# Fitting a Minibinder to a Helical Face of EngB

The surface that this binder covers is built mostly from helices, with a few residues from adjoining loops. It mixes nonpolar side chains with many acidic ones, and it belongs to the probable GTP-binding protein EngB of an Erysipelotrichaceae bacterium. Every structure and outcome described here comes from computation, with no experimental measurement behind it.

Target sequence: MINFANAAFVKSATKLSEIPSLAMGEVLLVGKSNVGKSTFINNITNKKKLAYTSSKPGHTQLLNYYNIDNKFYMVDAPGYGYASKGVDLDALFGKMMDEYFKNPRLKLVVVLLDSRRELGENDVEIINYLHDQKIPLLILFTKCDKINQKEKAALLKHIKEVGVDDDYFFVSSLSKINIDKVKGYIENIVK

Starting binder sequence: MKRKLTFKMNFKSGSTMTFSTYDEKFFKKVAKFLYKKYLKRGIVDEKDVFVYESETGEDLFYLLD

This is the structural model for those sequences.
């Protein structure tokens, strides 16, 4: 049983040659800017400030590595879809992410989606890319405390209509709803 | 009955991307975005982008107009 509370920041990497030397499986977190990736990292590790909002997407595209209980790395990708002066993260997405997705340590991509919104073009892009590359993925619908049951049903109908039938959990910024289930899902894959 | 639409790109790298849905409005929005983005970046050529009705194979490339 992995102790997710035994978590520490290791380093940031801008390319595969910079990833931590200790070889462990990796779980990548992806999502639009402000989807709640930092909140999720802090909730699943039971930390207040392990992860912060990522830096502005200026010159740095950083993969932030967190060692989880010396069993695997949780890797936080830059948020996609955020426009910034000087660097177009959408223009760099295919090149950097295409290189990273060839990483033999990668075990799972966790795609965070804001439960209040329909899928955007970038969400569709990453999900279908992962499908075509046969990379395992788990969908987390964030901020589920902000939606009611009618909105939840509409969201599930939308994702089915657009061809998304992957495993998913709803998670919250206010509680630890389903966090134990997410931990169990990850443990089964990184073994 | 709604038809299933497929968007496919064969990248110069040899990789592919495929997207399908029954929602034609959503399909056009996403497909136009991806086509324009990847064509502009030079990672796909127009001849390697396909839009078709998923069951019949009917060419629907004009939906990208």

The 65-residue binder meets the target mainly through its second strand and first helix. From the strand, Met17, Phe19 and Thr21 reach the target's Asp132, Val124, Glu161 and Val162. The helix presents a stripe of side chains from Phe26 to Tyr38. Each round alters the current lead, meaning the best design so far, and is judged against it.

## Round 1. Tyr38 to Glu

Replacing the binder's Tyr38 with Glu is predicted to be deleterious. In the starting helix, the tyrosine lies against the target's Glu125 and hydrogen bonds to it. The variant cannot be placed reliably on the target, so its contacts are unknown. Losing that bond may be more than this particular design can absorb, and Tyr38 stays.

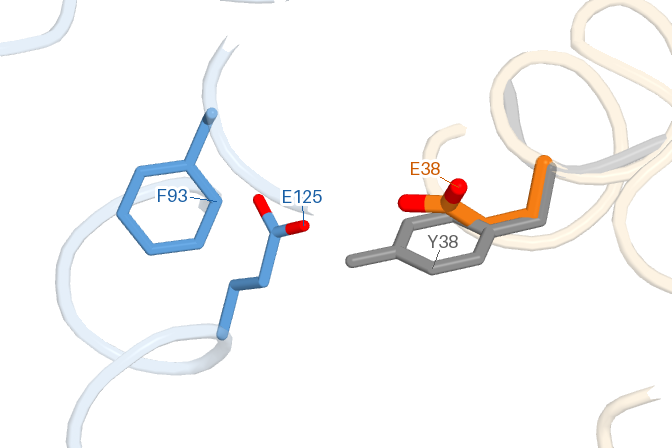
Tyr38 to Glu, overlaid on the earlier pose near target Phe93 and Glu125, with the old side chain gray, the new one orange and target residues blue. These views use one predicted model apiece and draw its polar contacts as dashes; the discussion ignores those that don't recur across predictions.

## Round 2. Phe11 to Tyr

Phe11 to Tyr, in the binder's first strand, is predicted to be neutral. Phenylalanine makes no consistent target contact, and tyrosine only grazes the target's Tyr129. Binder Met17 and Lys37 gain packing against target Asn128 and Glu125, respectively, without evident benefit. The current lead is unchanged.

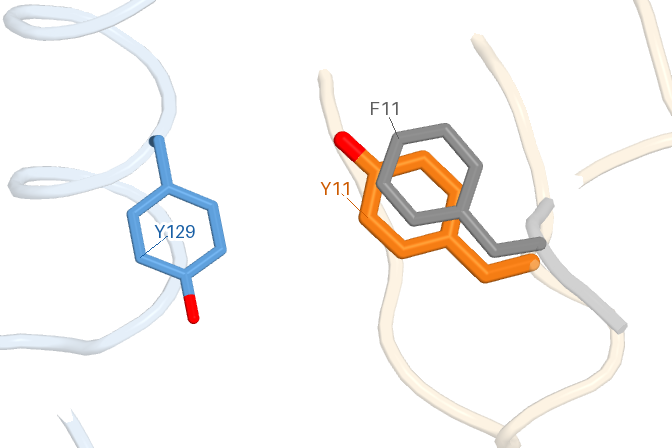
Phe11 to Tyr, shown with target Tyr129.

## Round 3. Lys29 to Phe, Leu34 to Ile, Lys37 to Ala

These helix replacements give a poorer predicted binder, with no dependable pose, and are dropped. In the current lead, Lys29 rests on the target's Glu121 and Leu34 on its Glu125, while Lys37 touches target Asp90 and forms a salt bridge with Glu125. Removing positive charges from opposite an acidic surface is a plausible cost, but the individual effects cannot be separated.

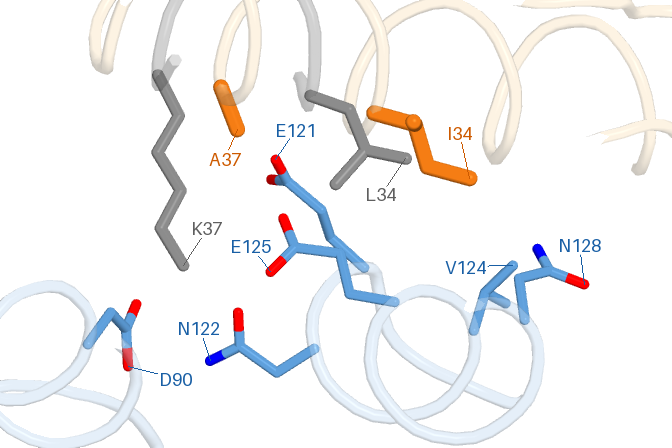
Lys37 to Ala and Leu34 to Ile, with target residues including Asp90, Glu121 and Glu125.

## Round 4. Thr16 to Arg, Phe26 to Asn, Phe33 to Leu

This combination is predicted to be deleterious and is set aside. Binder Thr16 only brushes the target's Asp132, and Phe33 leans on its Glu121. Phe26 is more extensively engaged, sitting among target Leu119, Val124, His158 and Val162. A small, polar asparagine would probably fill that largely nonpolar site badly, although the variant's uncertain placement and simultaneous changes leave the cause open.

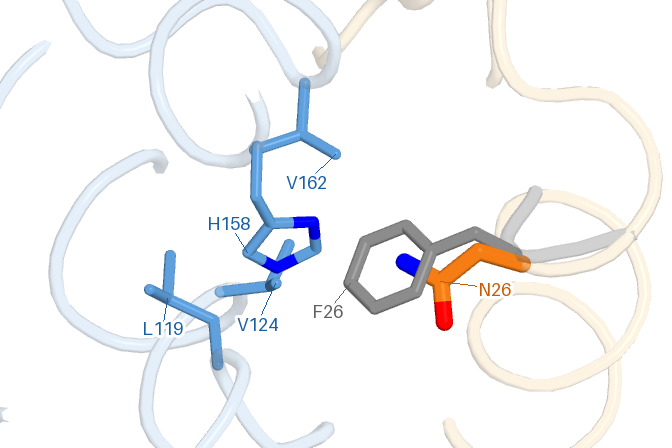
Phe26 to Asn, overlaid on the earlier pose among target Leu119, Val124, His158 and Val162.

## Round 5. Leu34 to Phe

With Phe in place of Leu34, the design is a poorer predicted binder. The leucine extends from the binder's helix onto the target's Glu125, whereas the variant finds no convincing position on the target. Both side chains are hydrophobic, so the difficulty may be shape, since a broad, rigid ring needs more room. Leu34 is retained.

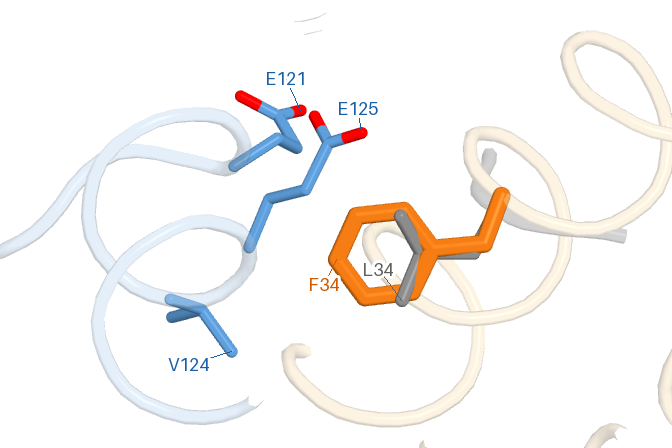
Leu34 to Phe, with target Glu121, Val124 and Glu125.

## Round 6. Phe26 to His, Lys29 to Met, Leu34 to Asn

Together, these replacements are predicted to be deleterious, and none is kept. Polar side chains take over from Phe26, near the target's Leu119 and Val124, and from Leu34, near its Glu125. Methionine also removes the positive charge beside target Glu121. A less hydrophobic helix face could explain the result, but no trustworthy complex is available for inspection.

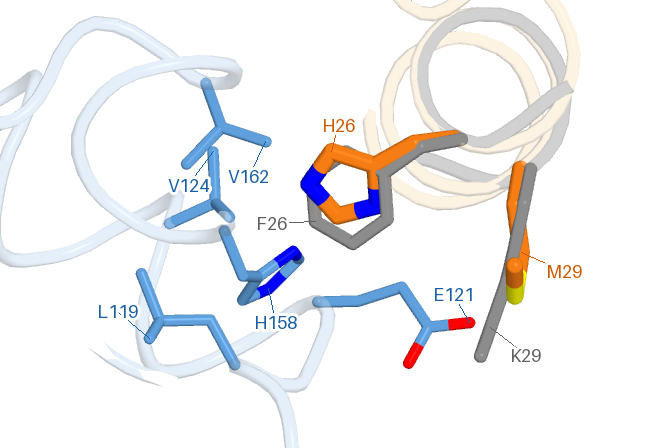
Phe26 to His and Lys29 to Met, overlaid on the earlier pose with target Leu119, Glu121, Val124, His158 and Val162.

## Round 7. Thr16 to Ser, Thr21 to Ser, Asp65 to Arg

The resulting design is a much better predicted binder and becomes the current lead. Its contacts do not explain the gain. Ser16 skims the target's Asp132 just as threonine does. Ser21 gives up threonine's hydrogen bond to the backbone of target Glu161, along with its packing against Val162, and touches both only lightly.

At the binder's C-terminus, neither Asp65 nor Arg65 holds a steady target contact. A more positive overall charge might suit the acidic surface, but no single replacement can take the credit.

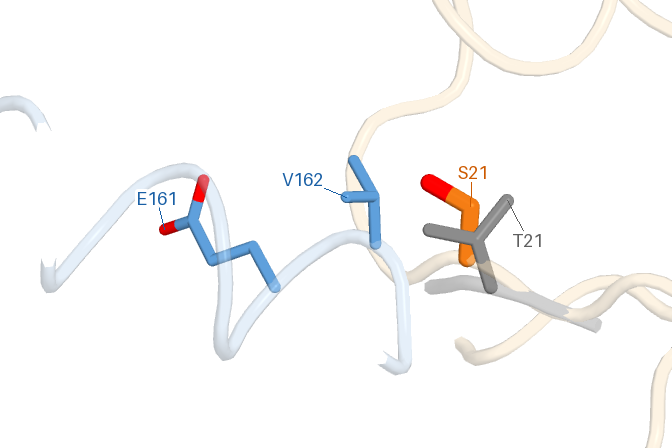
Thr21 to Ser, with target Glu161 and Val162.

## Round 8. Tyr38 to Glu

Made in the new lead, Tyr38 to Glu is predicted to be beneficial. Glutamate still lies against the target's Glu125, but exchanges a hydrogen bond for a close approach of like charges, which is ordinarily unfavorable.

The gain may arise along the binder's second strand, where Ser15 now meets target Tyr129, Ser16 hydrogen bonds to Asp132, and Met17 reaches Glu125. Meanwhile, binder Lys2 loses a salt bridge with target Glu161, and Lys29 leaves Glu121. Glu38 is carried forward. The contrast with round 1 shows that a replacement's effect can depend on the rest of the sequence.

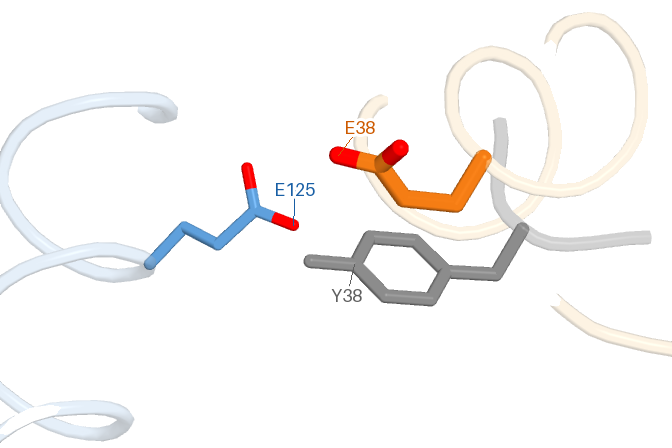
Tyr38 to Glu, with target Glu125.

## Round 9. Phe19 to Met

Phe19 to Met is predicted to be strongly deleterious. From the second strand, the phenylalanine ring spans the target's Val124, Asn128 and Val162, while methionine reaches only Val124. A flexible chain apparently covers this patch less well than a flat ring. Binder Lys2 regains its bridge to target Glu161 and Arg41 settles against Asp90, but Lys29 loses a salt bridge with Glu118. Phe19 remains.

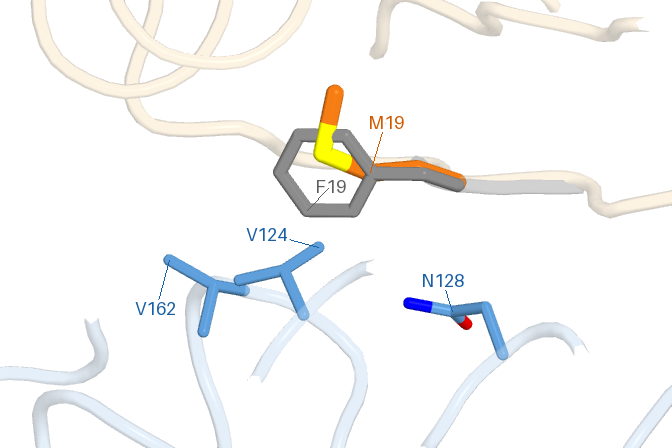
Phe19 to Met, with target Val124, Asn128 and Val162.

## Round 10. Lys8 to Ile, Thr18 to Ile, Leu34 to Lys

A far poorer predicted binder results, without a reliable pose, and the current lead stands. Binder Lys8 has no persistent target contact, but Thr18 hydrogen bonds to the target's Asp132 through both backbone and side chain, and isoleucine lacks the necessary hydroxyl. Lysine at position 34 puts a charge where leucine fits against target Glu121 and Glu125. Either change could contribute, as could an effect on the binder's own fold.

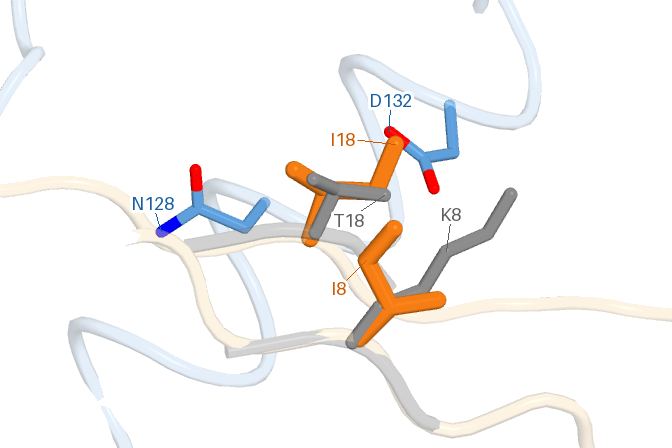
Thr18 to Ile and Lys8 to Ile, overlaid on the earlier pose with target Asn128 and Asp132.

## Round 11. Thr18 to Tyr, Phe26 to Thr, Phe33 to Ser

This set is predicted to be highly deleterious and is discarded. Tyrosine carries its hydroxyl much farther out than Thr18 does, probably too far for the same bond to the target's Asp132. The other replacements strip the rings that cover target Glu121 and the site around Leu119 and Val162. With the variant's position unresolved, the loss cannot be apportioned.

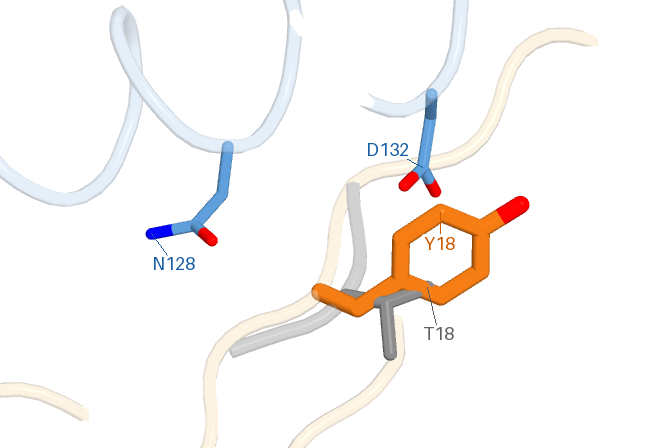
Thr18 to Tyr, overlaid on the earlier pose with target Asn128 and Asp132.

## Round 12. Phe26 to Met, Phe33 to His, Glu38 to Lys

The variant is a much poorer predicted binder and is not adopted. Lys38 might be expected to complement the target's Glu125 better than glutamate does, yet no credible complex emerges. Any such benefit may be outweighed by losing the Phe26 ring from its site, which in this lead includes target Glu118, or by placing a polar histidine against target Glu121.

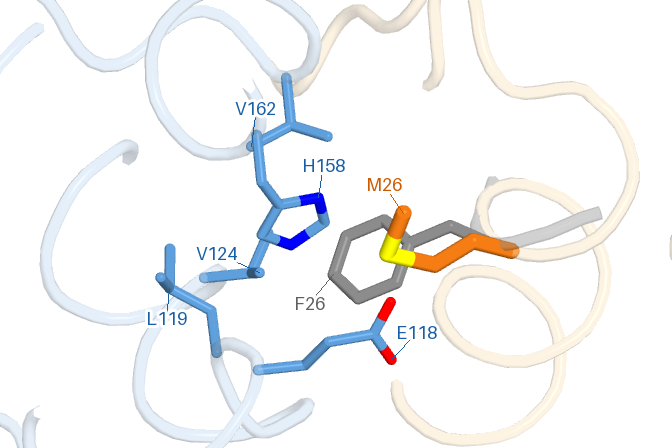
Phe26 to Met, overlaid on the earlier pose with target Glu118, Leu119, Val124, His158 and Val162.

## Round 13. Arg41 to Glu

Reversing the charge with Arg41 to Glu is predicted to be strongly deleterious. The arginine, farther along the binder's helix, makes only glancing contact with the target's Asp90, Ala91, Gly94 and Lys95. Glutamate rests on target Ala91 and approaches the like charge of Asp88.

The effects reach the strand, where binder Phe19 loses target Val162, and the following loop, where Tyr22 loses its backbone hydrogen bond with Glu161. Repulsion may be shifting the whole binder. Arg41 is kept.

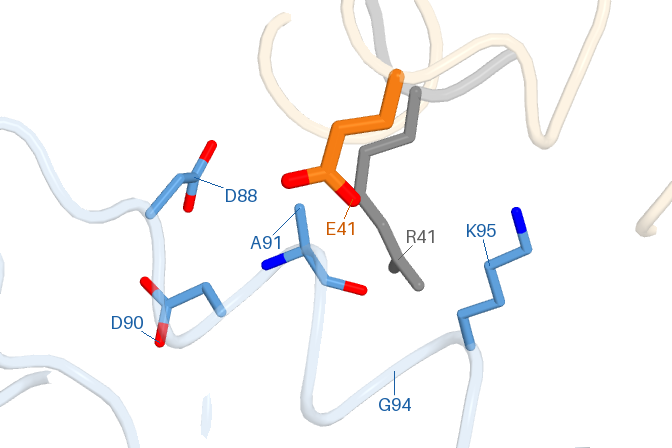
Arg41 to Glu, with target Asp88, Asp90, Ala91, Gly94 and Lys95.

## Round 14. Phe19 to His

Histidine in place of Phe19 yields a poorer predicted binder. Its ring preserves contact with the target's Val124 and Val162 but not Asn128. Binder Lys2 pairs with target Glu161, while Glu38 no longer lies against Glu125. A smaller, more polar ring seems only a partial substitute beside the valines, so the current lead holds.

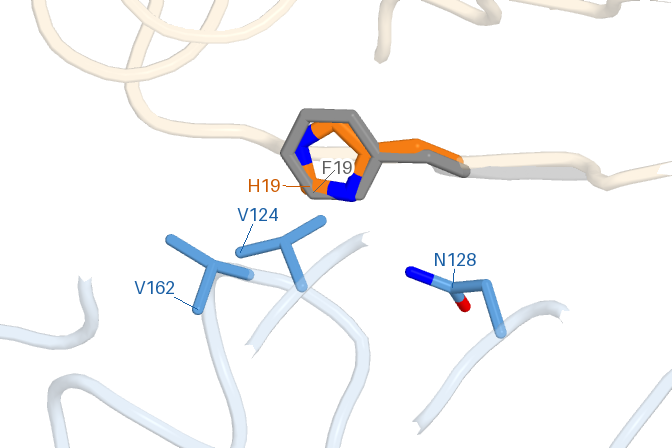
Phe19 to His, with target Val124, Asn128 and Val162.

## Round 15. Met9 to Ser, Tyr22 to His, Lys37 to Thr

These replacements are predicted to be severely deleterious, leave the pose undetermined, and are rejected. Binder Met9 hardly reaches the target's Glu125, and Tyr22 bonds to target Glu161 through backbone atoms that histidine also has. Lys37, however, hydrogen bonds to target Asn122 and forms a salt bridge with Glu125. Short, uncharged threonine cannot reproduce that arrangement, making it a likely but unproven contributor.

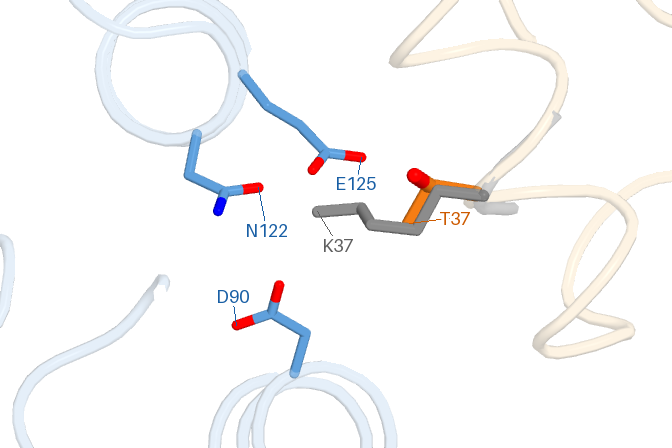
Lys37 to Thr, overlaid on the earlier pose with target Asp90, Asn122 and Glu125.

## Round 16. Phe19 to Tyr

Phe19 to Tyr produces a much poorer predicted binder. Tyrosine keeps contact with the target's Val124 and hydrogen bonds to the backbone of Val162, but loses phenylalanine's packing against Val162 and Asn128. Binder Thr18 and Ser21 gain hydrogen bonds to target Asn128 and Glu161, respectively, and Lys2 pairs with Glu161.

However, the contacts that Ser15, Ser16 and Met17 acquire in round 8 all disappear. Accommodating the hydroxyl may displace the strand, at a cost the new bonds do not repay. Phe19 stays.

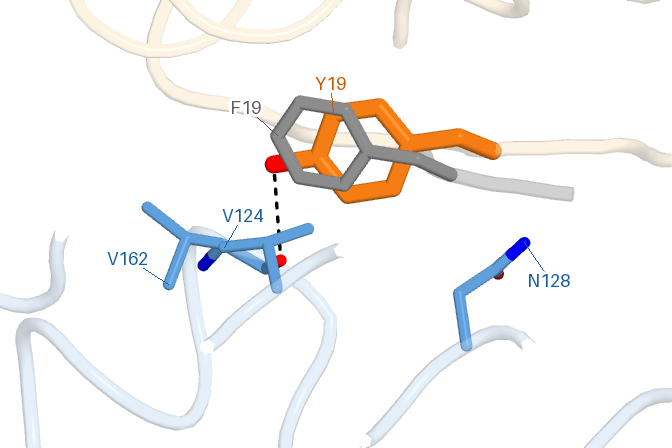
Phe19 to Tyr, with target Val124, Asn128 and Val162.

## Round 17. Phe33 to Leu

On its own, Phe33 to Leu is predicted to be beneficial and is adopted. Like phenylalanine, leucine lies against the target's Glu121. Binder Met17 gains contact with target Val124 and Lys2 bridges to Glu161, although Phe19 loses Asn128. The smaller hydrophobic side chain may let the binder settle more comfortably. This suggests that the trouble in round 4 lies with the accompanying replacements, though the background also differs.

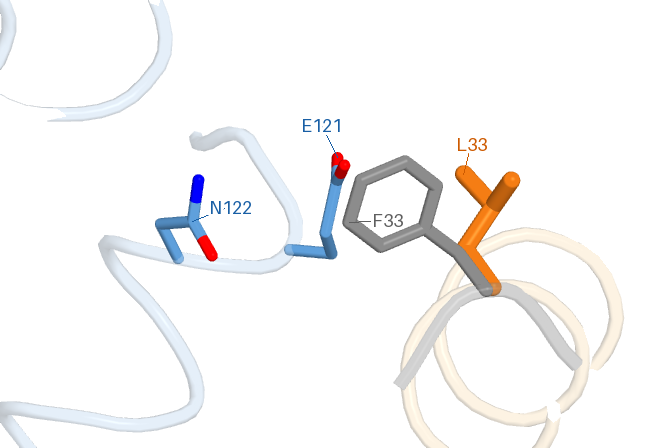
Phe33 to Leu, with target Glu121 and Asn122.

## The final design

The design from round 17 is the best overall, a far better predicted binder than the start, with a confidently modelled interface. It carries Thr16 to Ser, Thr21 to Ser, Phe33 to Leu, Tyr38 to Glu and Asp65 to Arg.

Final binder sequence: MKRKLTFKMNFKSGSSMTFSSYDEKFFKKVAKLLYKKELKRGIVDEKDVFVYESETGEDLFYLLR

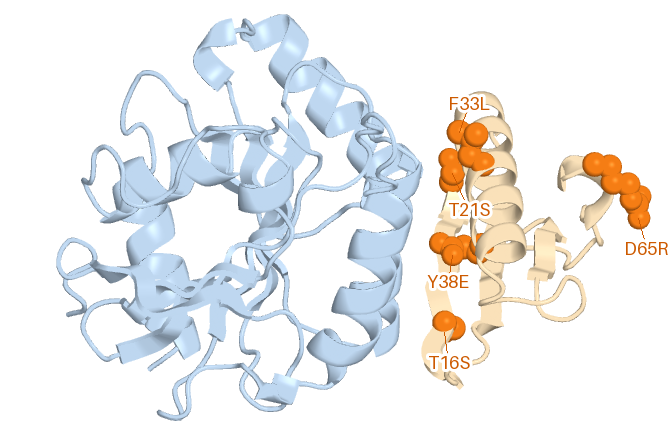
The final complex, with the target pale blue, the binder pale orange and side chains that differ from the start as orange spheres.

## What this target asks of a binder

The predictions favor hydrophobic coverage of the target's Val124 and Val162, supplied by binder Phe19 and Phe26 with help from Met17 and Val30. Position 19 prefers phenylalanine to methionine, histidine or tyrosine. Every variant lacking Phe26 is also a poorer predicted binder, though each has other replacements. Beside target Glu121 and Glu125, leucine is favored over phenylalanine at binder positions 33 and 34.

Around this core, the modelled interface uses small hydroxyl side chains at binder positions 16 and 18 to bond with target Asp132. Binder Lys2, Lys29 and Lys37 pair with target Glu161, Glu118 and Glu125, respectively, although none is tested alone. Glutamate at position 38 helps only in the background containing the round 7 replacements.

The predictions argue against a negative charge at binder position 41, extra bulk at position 34, and trading the nonpolar fit at position 19 for additional hydrogen bonds.